# Designing a minibinder against a gluconate 2-dehydrogenase subunit 3 family protein

Target sequence: MVMANVITSDNFLNDEQTKSLTPLLNCIVPPDADSGMPGAGELDFIGYVNEFAPEAAAGIRSELDELNTAATEEAGSSFGELSGADQATVLEILRHRNVRFGRAIVVQAMACYYQDDQVVALLGEQSPPFPEGNTVHPGDLTLLDPVKAAGRRYREA

Starting binder: SALREAIKKLARLEPEYIKLAFDIAKKTDEDEDDKKIANKIIIAILETIFDEFGDFFFNPDGSFPKAVLKAIAYVLRIVKRYFKRRKQ

Folding the sequences together gives this model.
Amino acid sequence: MVMANVITSDNFLNDEQTKSLTPLLNCIVPPDADSGMPGAGELDFIGYVNEFAPEAAAGIRSELDELNTAATEEAGSSFGELSGADQATVLEILRHRNVRFGRAIVVQAMACYYQDDQVVALLGEQSPPFPEGNTVHPGDLTLLDPVKAAGRRYREA
Amino acid sequence: SALREAIKKLARLEPEYIKLAFDIAKKTDEDEDDKKIANKIIIAILETIFDEFGDFFFNPDGSFPKAVLKAIAYVLRIVKRYFKRRKQ
């Protein structure tokens, strides 16, 4: 049985990085019992990176190191050893300190998650989230950018 | 280029430009595996979204806002459906 849980190929992370990856992924895309959707930490992220984005491995290692440094400074342990509440606090502090944190891991985690065959199957049978089909209105995104001036985010289909 | 402009508009979640981006990318990389072309487009979309909205990506608990996740899921579903249909 080859179950390093969801890791199916050579792991480019050390042990401390690996321990912190799964909780971080679940912070990005948590499991959702209402929809039955898995958390991102349940998928084979390492295998995805090795197959589709091997050039991202160095940035992912660097972001996990930055995460664990912040966790140790703020809470005395690596991120993977912290409670969920302490993990949230560390992430908030780290994002204020470094607005670019997560560009490697978040982008790849979302790509891994929304290309997973089981996730796609669960989503493929659902109606679009917007009543008008493929139209996305500017107001749909205002929650994402309260600092930007109003109106720069609108779309017309 | 036309591909670059289409990707910028896809980052604003205008789904009709997803099809345009795929058609342009496919003509450029005709020998590339469809899954890898789809991944390149998905990564470009996600990077653009992160660069525009990165300041607000994490809630206090470190998670993405549900509205962002739904919009991203919708866009990426359209991408995956396009490639699924082509194989049928």

All structures and binding effects here are computed predictions, not experimental measurements.

## Contacts along the binder's three helices

Problem 1. With glutamine in place of Pro15 and alanine in place of Phe64, is the binder a weaker or stronger partner?

Solution. Neither, by prediction, so the starting binder remains the template, meaning the best design so far. Position 15 in helix 1 loses target Val136, and position 64 in helix 3 loses target Val106 and Met110. Binder Phe57 now reaches that methionine, perhaps compensating.

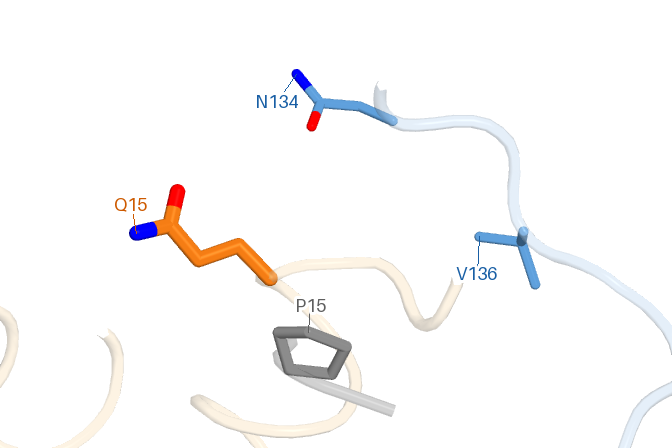
Glutamine (orange) in place of Pro15 (gray), with target Asn134 and Val136 (blue). Only one of the repeated predictions is pictured each time, with dashes for its possible hydrogen bonds; the description keeps to bonds found in a majority of the models.

Problem 2. Should asparagine in place of both Gly54 and Arg77 go forward?

Solution. It is optional; predicted binding seems unaffected, and the template stays. In helix 2, position 54 trades a hydrogen bond with target Arg95 for one with the backbone of target Val99. In helix 3, the shorter Asn77 loses a hydrogen bond to target Leu123's backbone.

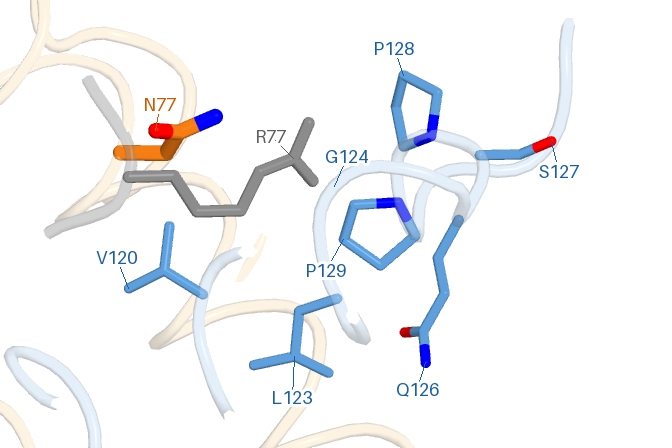
Asparagine in place of Arg77, with target Val120 and Leu123.

Problem 3. Is binding lower or higher with arginine in place of Ser63 and lysine in place of Ala73?

Solution. It is predicted to be essentially the same, and neither mutation is kept. Position 63 gives up a backbone hydrogen bond to target Cys27, while the long Lys73 reaches target Leu123 as well as Tyr114. These helix 3 changes may cancel.

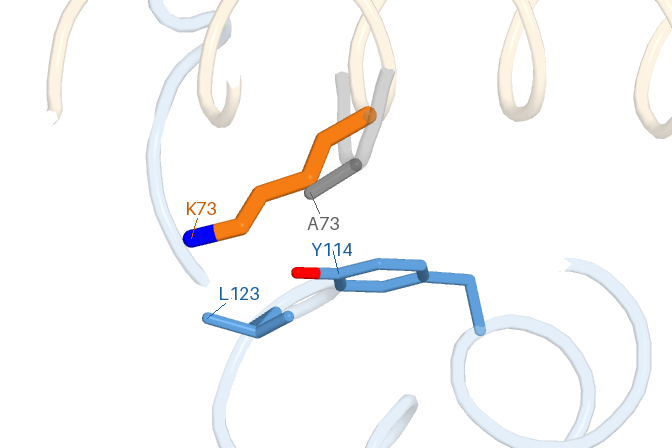
Lysine in place of Ala73, with target Tyr114 and Leu123.

Problem 4. Explain what isoleucine in place of Pro65 and arginine in place of Lys70 do to binding.

Solution. They greatly enhance predicted binding, and this variant becomes the template. Pro65 has no lasting contact, whereas Ile65 settles against the hydrophobic target residues Val29 and Met110. Lys70 only grazes target Pro129, whereas Arg70 rests against it and hydrogen-bonds to target Gln126. The binder also shifts, adding nonpolar contacts along helix 2. Both mutations plausibly anchor helix 3, but this round cannot divide the credit.

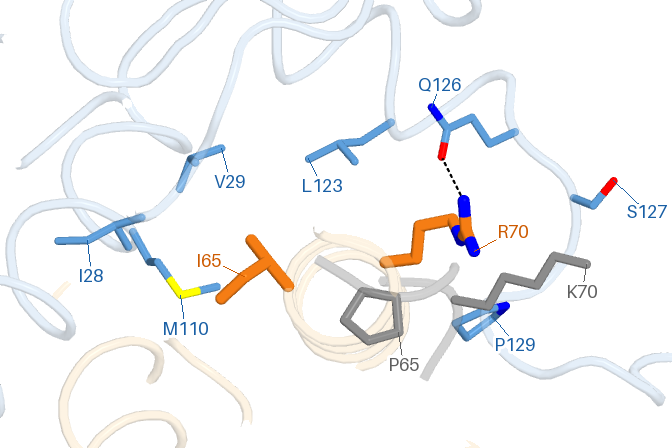
Isoleucine in place of Pro65 and arginine in place of Lys70, the old binder overlaid on the new pose, with target Val29, Met110, Gln126 and Pro129.

## Helix 2 and its neighbours

Problem 5. Arginine in place of Leu10 and tyrosine in place of Asp51: keep or toss?

Solution. Toss; predicted binding worsens sharply. Position 51 loses its salt bridge to target Arg103, but that need not be the cause. Although position 10 has no stable target contact either way, a charge replacing leucine could disturb the binder's own fold.

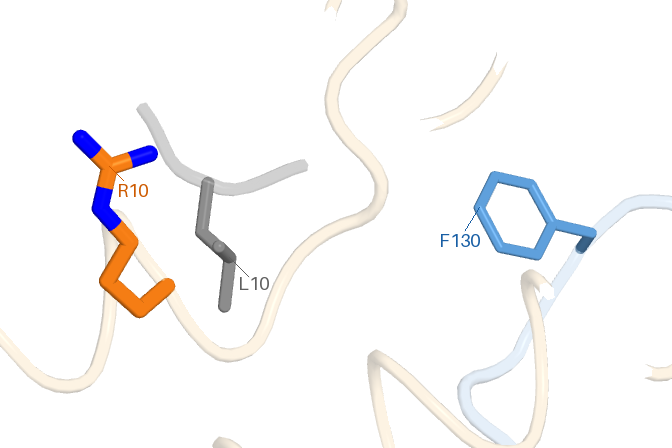
Arginine in place of Leu10, with target Phe130.

Problem 6. Does binding go down with leucine in place of Ile42 and arginine in place of Val68?

Solution. Yes, it is predicted to fall steeply, so the template stays. Leu42 retains target Ala111 but exchanges target Tyr114 for Gln115. Arg68 lacks valine's contact with target Met110, which binder Ile65 also loses. A charged side chain probably suits this hydrophobic patch poorly, though Leu42 may contribute.

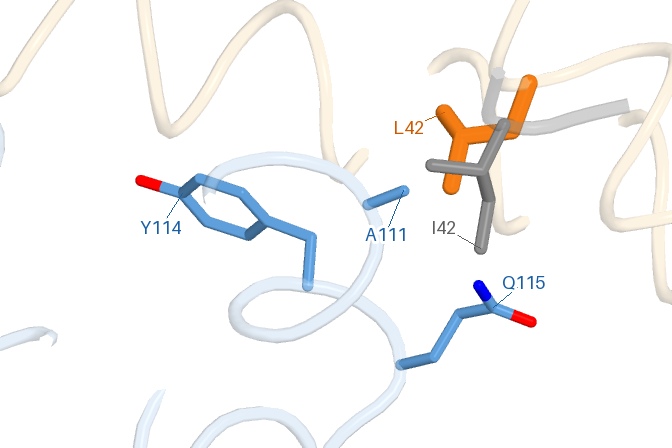
Leucine in place of Ile42, with target Ala111, Tyr114 and Gln115.

Problem 7. With aspartate in place of Glu14 and tryptophan in place of Phe58, is the binder a weaker or stronger partner?

Solution. Much weaker, the prediction suggests, and both mutations are dropped. Phe58 nestles among target Leu91, Arg95, Phe101 and Val106. Tryptophan adds target Leu24 and Ile28, but the binder moves, and its Lys35, Ile42 and Ile43 lose contacts. The larger ring may push helix 2 out of position. Residue 14 makes no lasting contact, though an indirect effect remains possible.

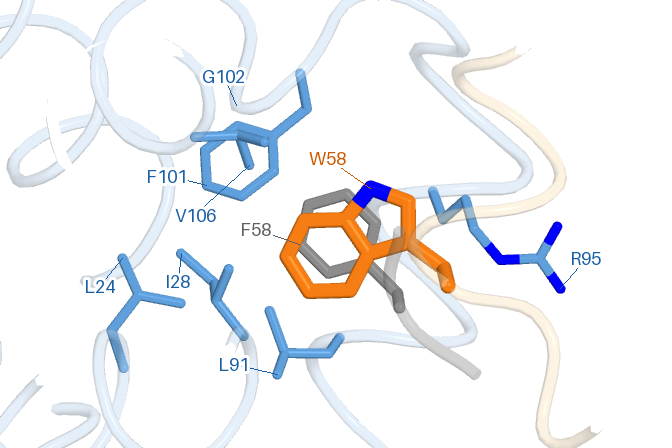
Tryptophan in place of Phe58, with target Leu24, Ile28, Leu91, Arg95, Phe101 and Val106.

Problem 8. Should asparagine in place of Lys35 and tryptophan in place of Asp51 go forward?

Solution. They are optional; modelled binding seems unaffected, and the template stays. Asn35 only brushes target Phe52, where lysine lies against it, and Trp51 forfeits the salt bridge to target Arg103. That bridge therefore looks dispensable, which points to Arg10, or something particular to tyrosine, in round 5.

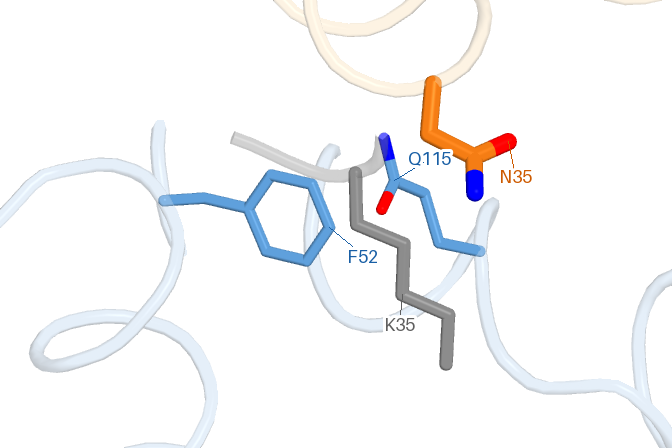
Asparagine in place of Lys35, with target Phe52 and Gln115.

## Around the target helix from Arg103 to Tyr114

Problem 9. Is binding lower or higher with methionine in place of both Tyr74 and Leu76?

Solution. Neither; computed binding is about level, so the template stands. The original helix 3 residues only skim target Val136 and Tyr114, respectively. Met74 finds no stable partner, while Met76 meets target Leu143. Gains and losses elsewhere may balance.

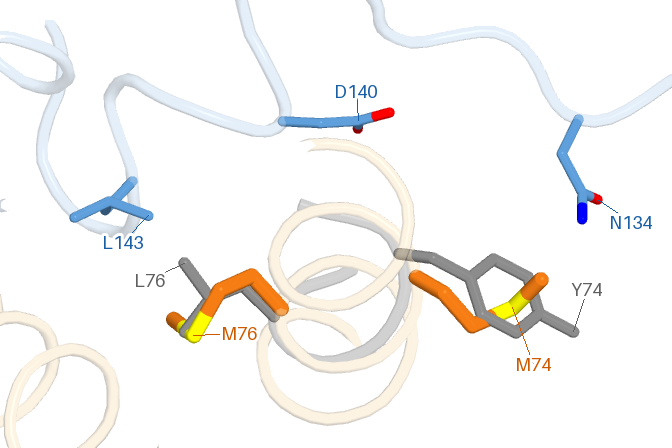
Methionine in place of Tyr74 and Leu76, the old binder overlaid on the new pose, with target Asn134, Asp140 and Leu143.

Problem 10. Explain what leucine in place of Phe58 and phenylalanine in place of Val68 do to binding.

Solution. They impair predicted binding and are discarded. Leu58 exchanges target Leu91 for Ile28, and position 68 still touches target Met110. Both sites remain hydrophobic, so shape is the likely issue: leucine may fill its pocket less well, or Phe68 may be too bulky.

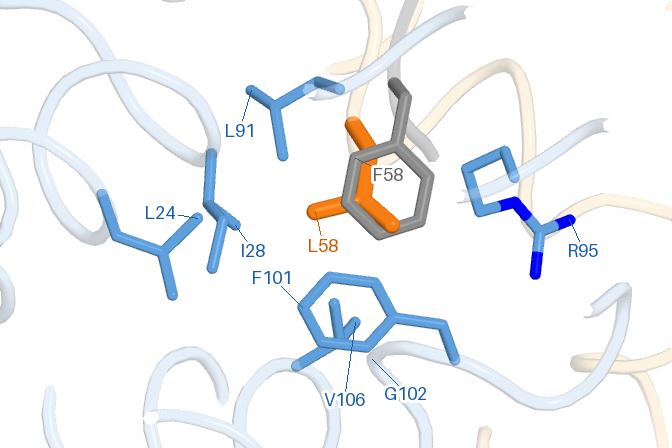
Leucine in place of Phe58, with target Ile28, Leu91, Arg95, Phe101 and Val106.

Problem 11. Valine in place of Ile43 and lysine in place of Arg70: keep or toss?

Solution. Toss; binding is expected to worsen. The smaller Val43 leaves the target's nonpolar Val107 and Ala111 for its polar Gln108. Restoring Lys70 removes the hydrogen bond to target Gln126 and the contact with target Pro129. Either loss could matter.

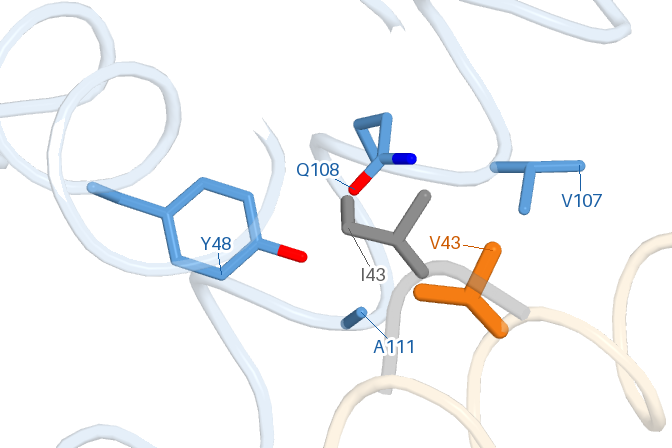
Valine in place of Ile43, with target Val107, Gln108 and Ala111.

Problem 12. Does binding go down with glycine in place of Phe58 and valine in place of Ile72?

Solution. Yes, by a large predicted margin, and the template stays. Glycine has no side chain to fill the pocket and merely grazes target Arg95, while Val72 loses target Tyr114. A new salt bridge from binder Asp51 to target Arg100 apparently cannot replace the lost hydrophobic contact.

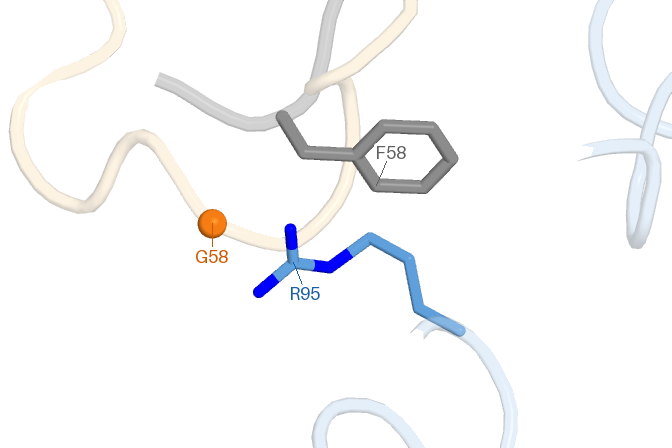
Glycine in place of Phe58, the old binder overlaid on the new pose, with target Arg95.

Problem 13. With tryptophan in place of Phe22 and alanine in place of Phe50, is the binder a weaker or stronger partner?

Solution. Far weaker in the model, so neither mutation is kept. Phe50 in helix 2 covers target Gly102, Arg103 and Val106, whereas alanine reaches only the arginine. Losing the ring is a plausible cause, although the bulky Trp22 in helix 1, newly touching target Leu141, could share the blame.

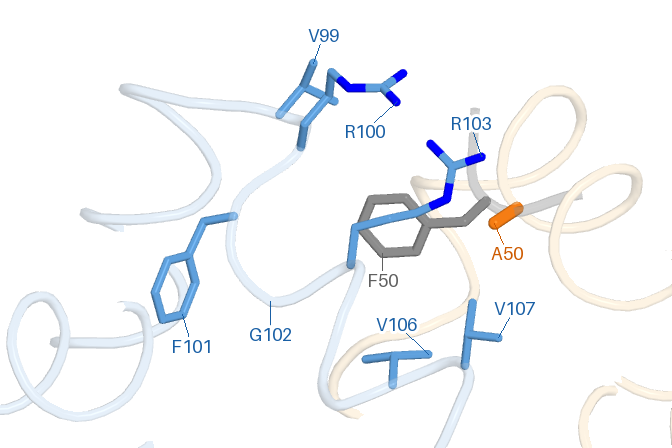
Alanine in place of Phe50, with target Gly102, Arg103 and Val106.

Problem 14. Should arginine in place of Glu47 and histidine in place of Tyr82 go forward?

Solution. They are optional; predicted binding hardly changes, and the template stands. Arg47 turns a salt bridge with target Arg103 into a meeting of like charges, yet still lies against that residue and target Val107. Its fit may matter more than its charge. His82 loses target Pro146 at no evident cost.

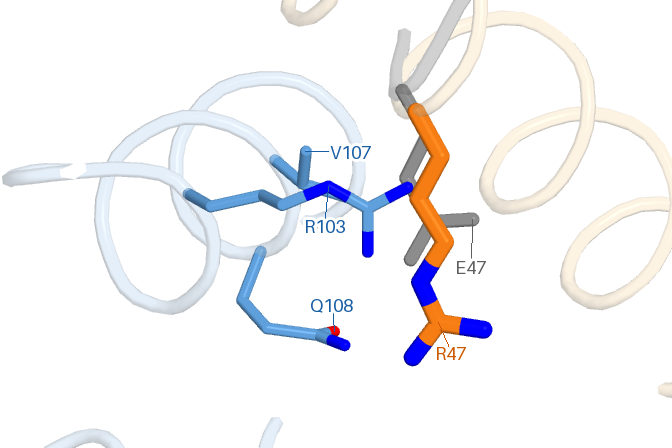
Arginine in place of Glu47, with target Arg103 and Val107.

## Helices 1 and 3

Problem 15. Is binding lower or higher with histidine in place of Phe22 and asparagine in place of Ile72?

Solution. Much lower, as modelled, and the template stays. The contacts do not explain this: position 22 still has no stable partner, and position 72 still touches target Tyr114. More polar side chains might weaken that contact or the binder's core.

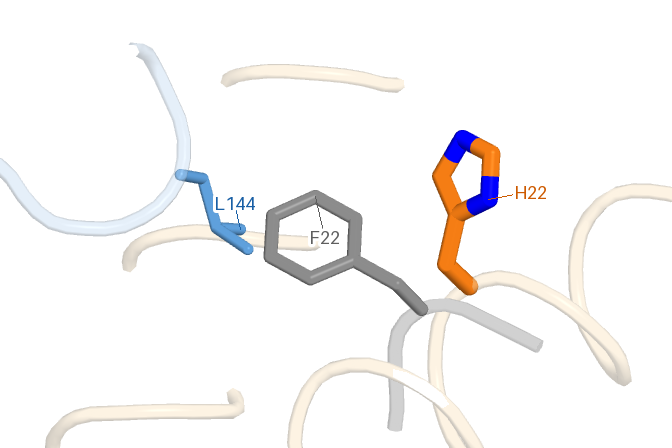
Histidine in place of Phe22, with target Leu144.

Problem 16. Explain what alanine in place of Leu69 and lysine in place of Ile72 do to binding.

Solution. They severely impair predicted binding and are dropped. Leu69 spans target Met110, Tyr113, Tyr114 and Leu123, with a backbone hydrogen bond to Tyr114. Alanine retains only a contact with target Tyr114, and Lys72 brings a charge beside the same residue. This patch seems to favor sizeable nonpolar side chains.

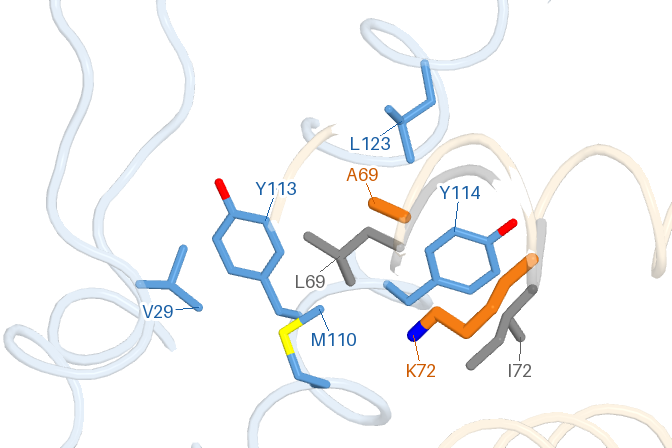
Alanine in place of Leu69 and lysine in place of Ile72, with target Met110, Tyr113, Tyr114 and Leu123.

Problem 17. Aspartate in place of Pro15 and methionine in place of Gly62: keep or toss?

Solution. Keep; predicted binding improves, giving a new template. Neither old residue has a lasting contact in the previous template. Met62 now leans on target Asp32, and Asp15 lightly brushes target Arg152 and Arg153, whose charge complements its own. As the binder shifts, its Lys66 meets target Met37 and its Ala73 regains target Tyr114. The broader interface may explain the gain, though neither mutation is tested alone.

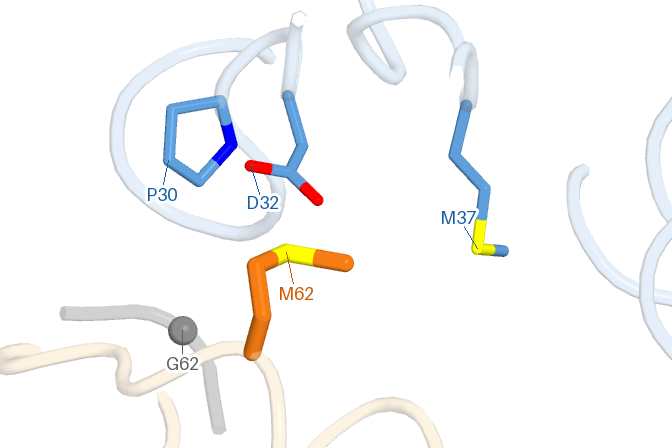
Methionine in place of Gly62, with target Pro30, Asp32 and Met37.

## The whole interface

The best design carries Asp15, Met62, Ile65 and Arg70. It is predicted to bind far better than the starting binder, with a confidently modelled interface.

Final sequence: SALREAIKKLARLEDEYIKLAFDIAKKTDEDEDDKKIANKIIIAILETIFDEFGDFFFNPDMSFIKAVLRAIAYVLRIVKRYFKRRKQ

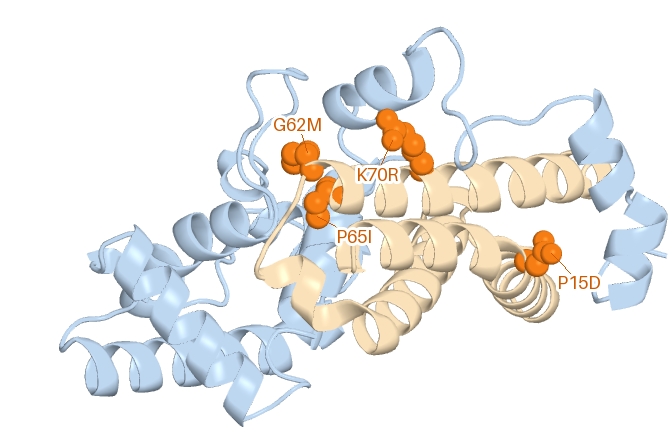
The final complex, with the target pale blue, the binder pale orange and side chains that differ from the start as orange spheres.

Because the mutations come in pairs, preferences at single positions are inferences. On binder helix 2, the predictions favor phenylalanine at 50 and 58, both against target Val106, and isoleucine at 42 and 43 along target Val107, Ala111 and Tyr114. On helix 3, they favor nonpolar Ile65, Val68, Leu69 and Ile72 over target Met110 and Tyr114, together with arginine at 70. At the edges, they favor aspartate at 15 combined with methionine at 62, while the salt bridges to target Arg103 appear replaceable.

The predictions argue against resizing binder Phe58, shrinking Phe50 or Leu69, putting a charge at 68, or making 72 smaller or polar. They also advise caution with polar replacements for binder Leu10 and Phe22, even though neither steadily touches the target.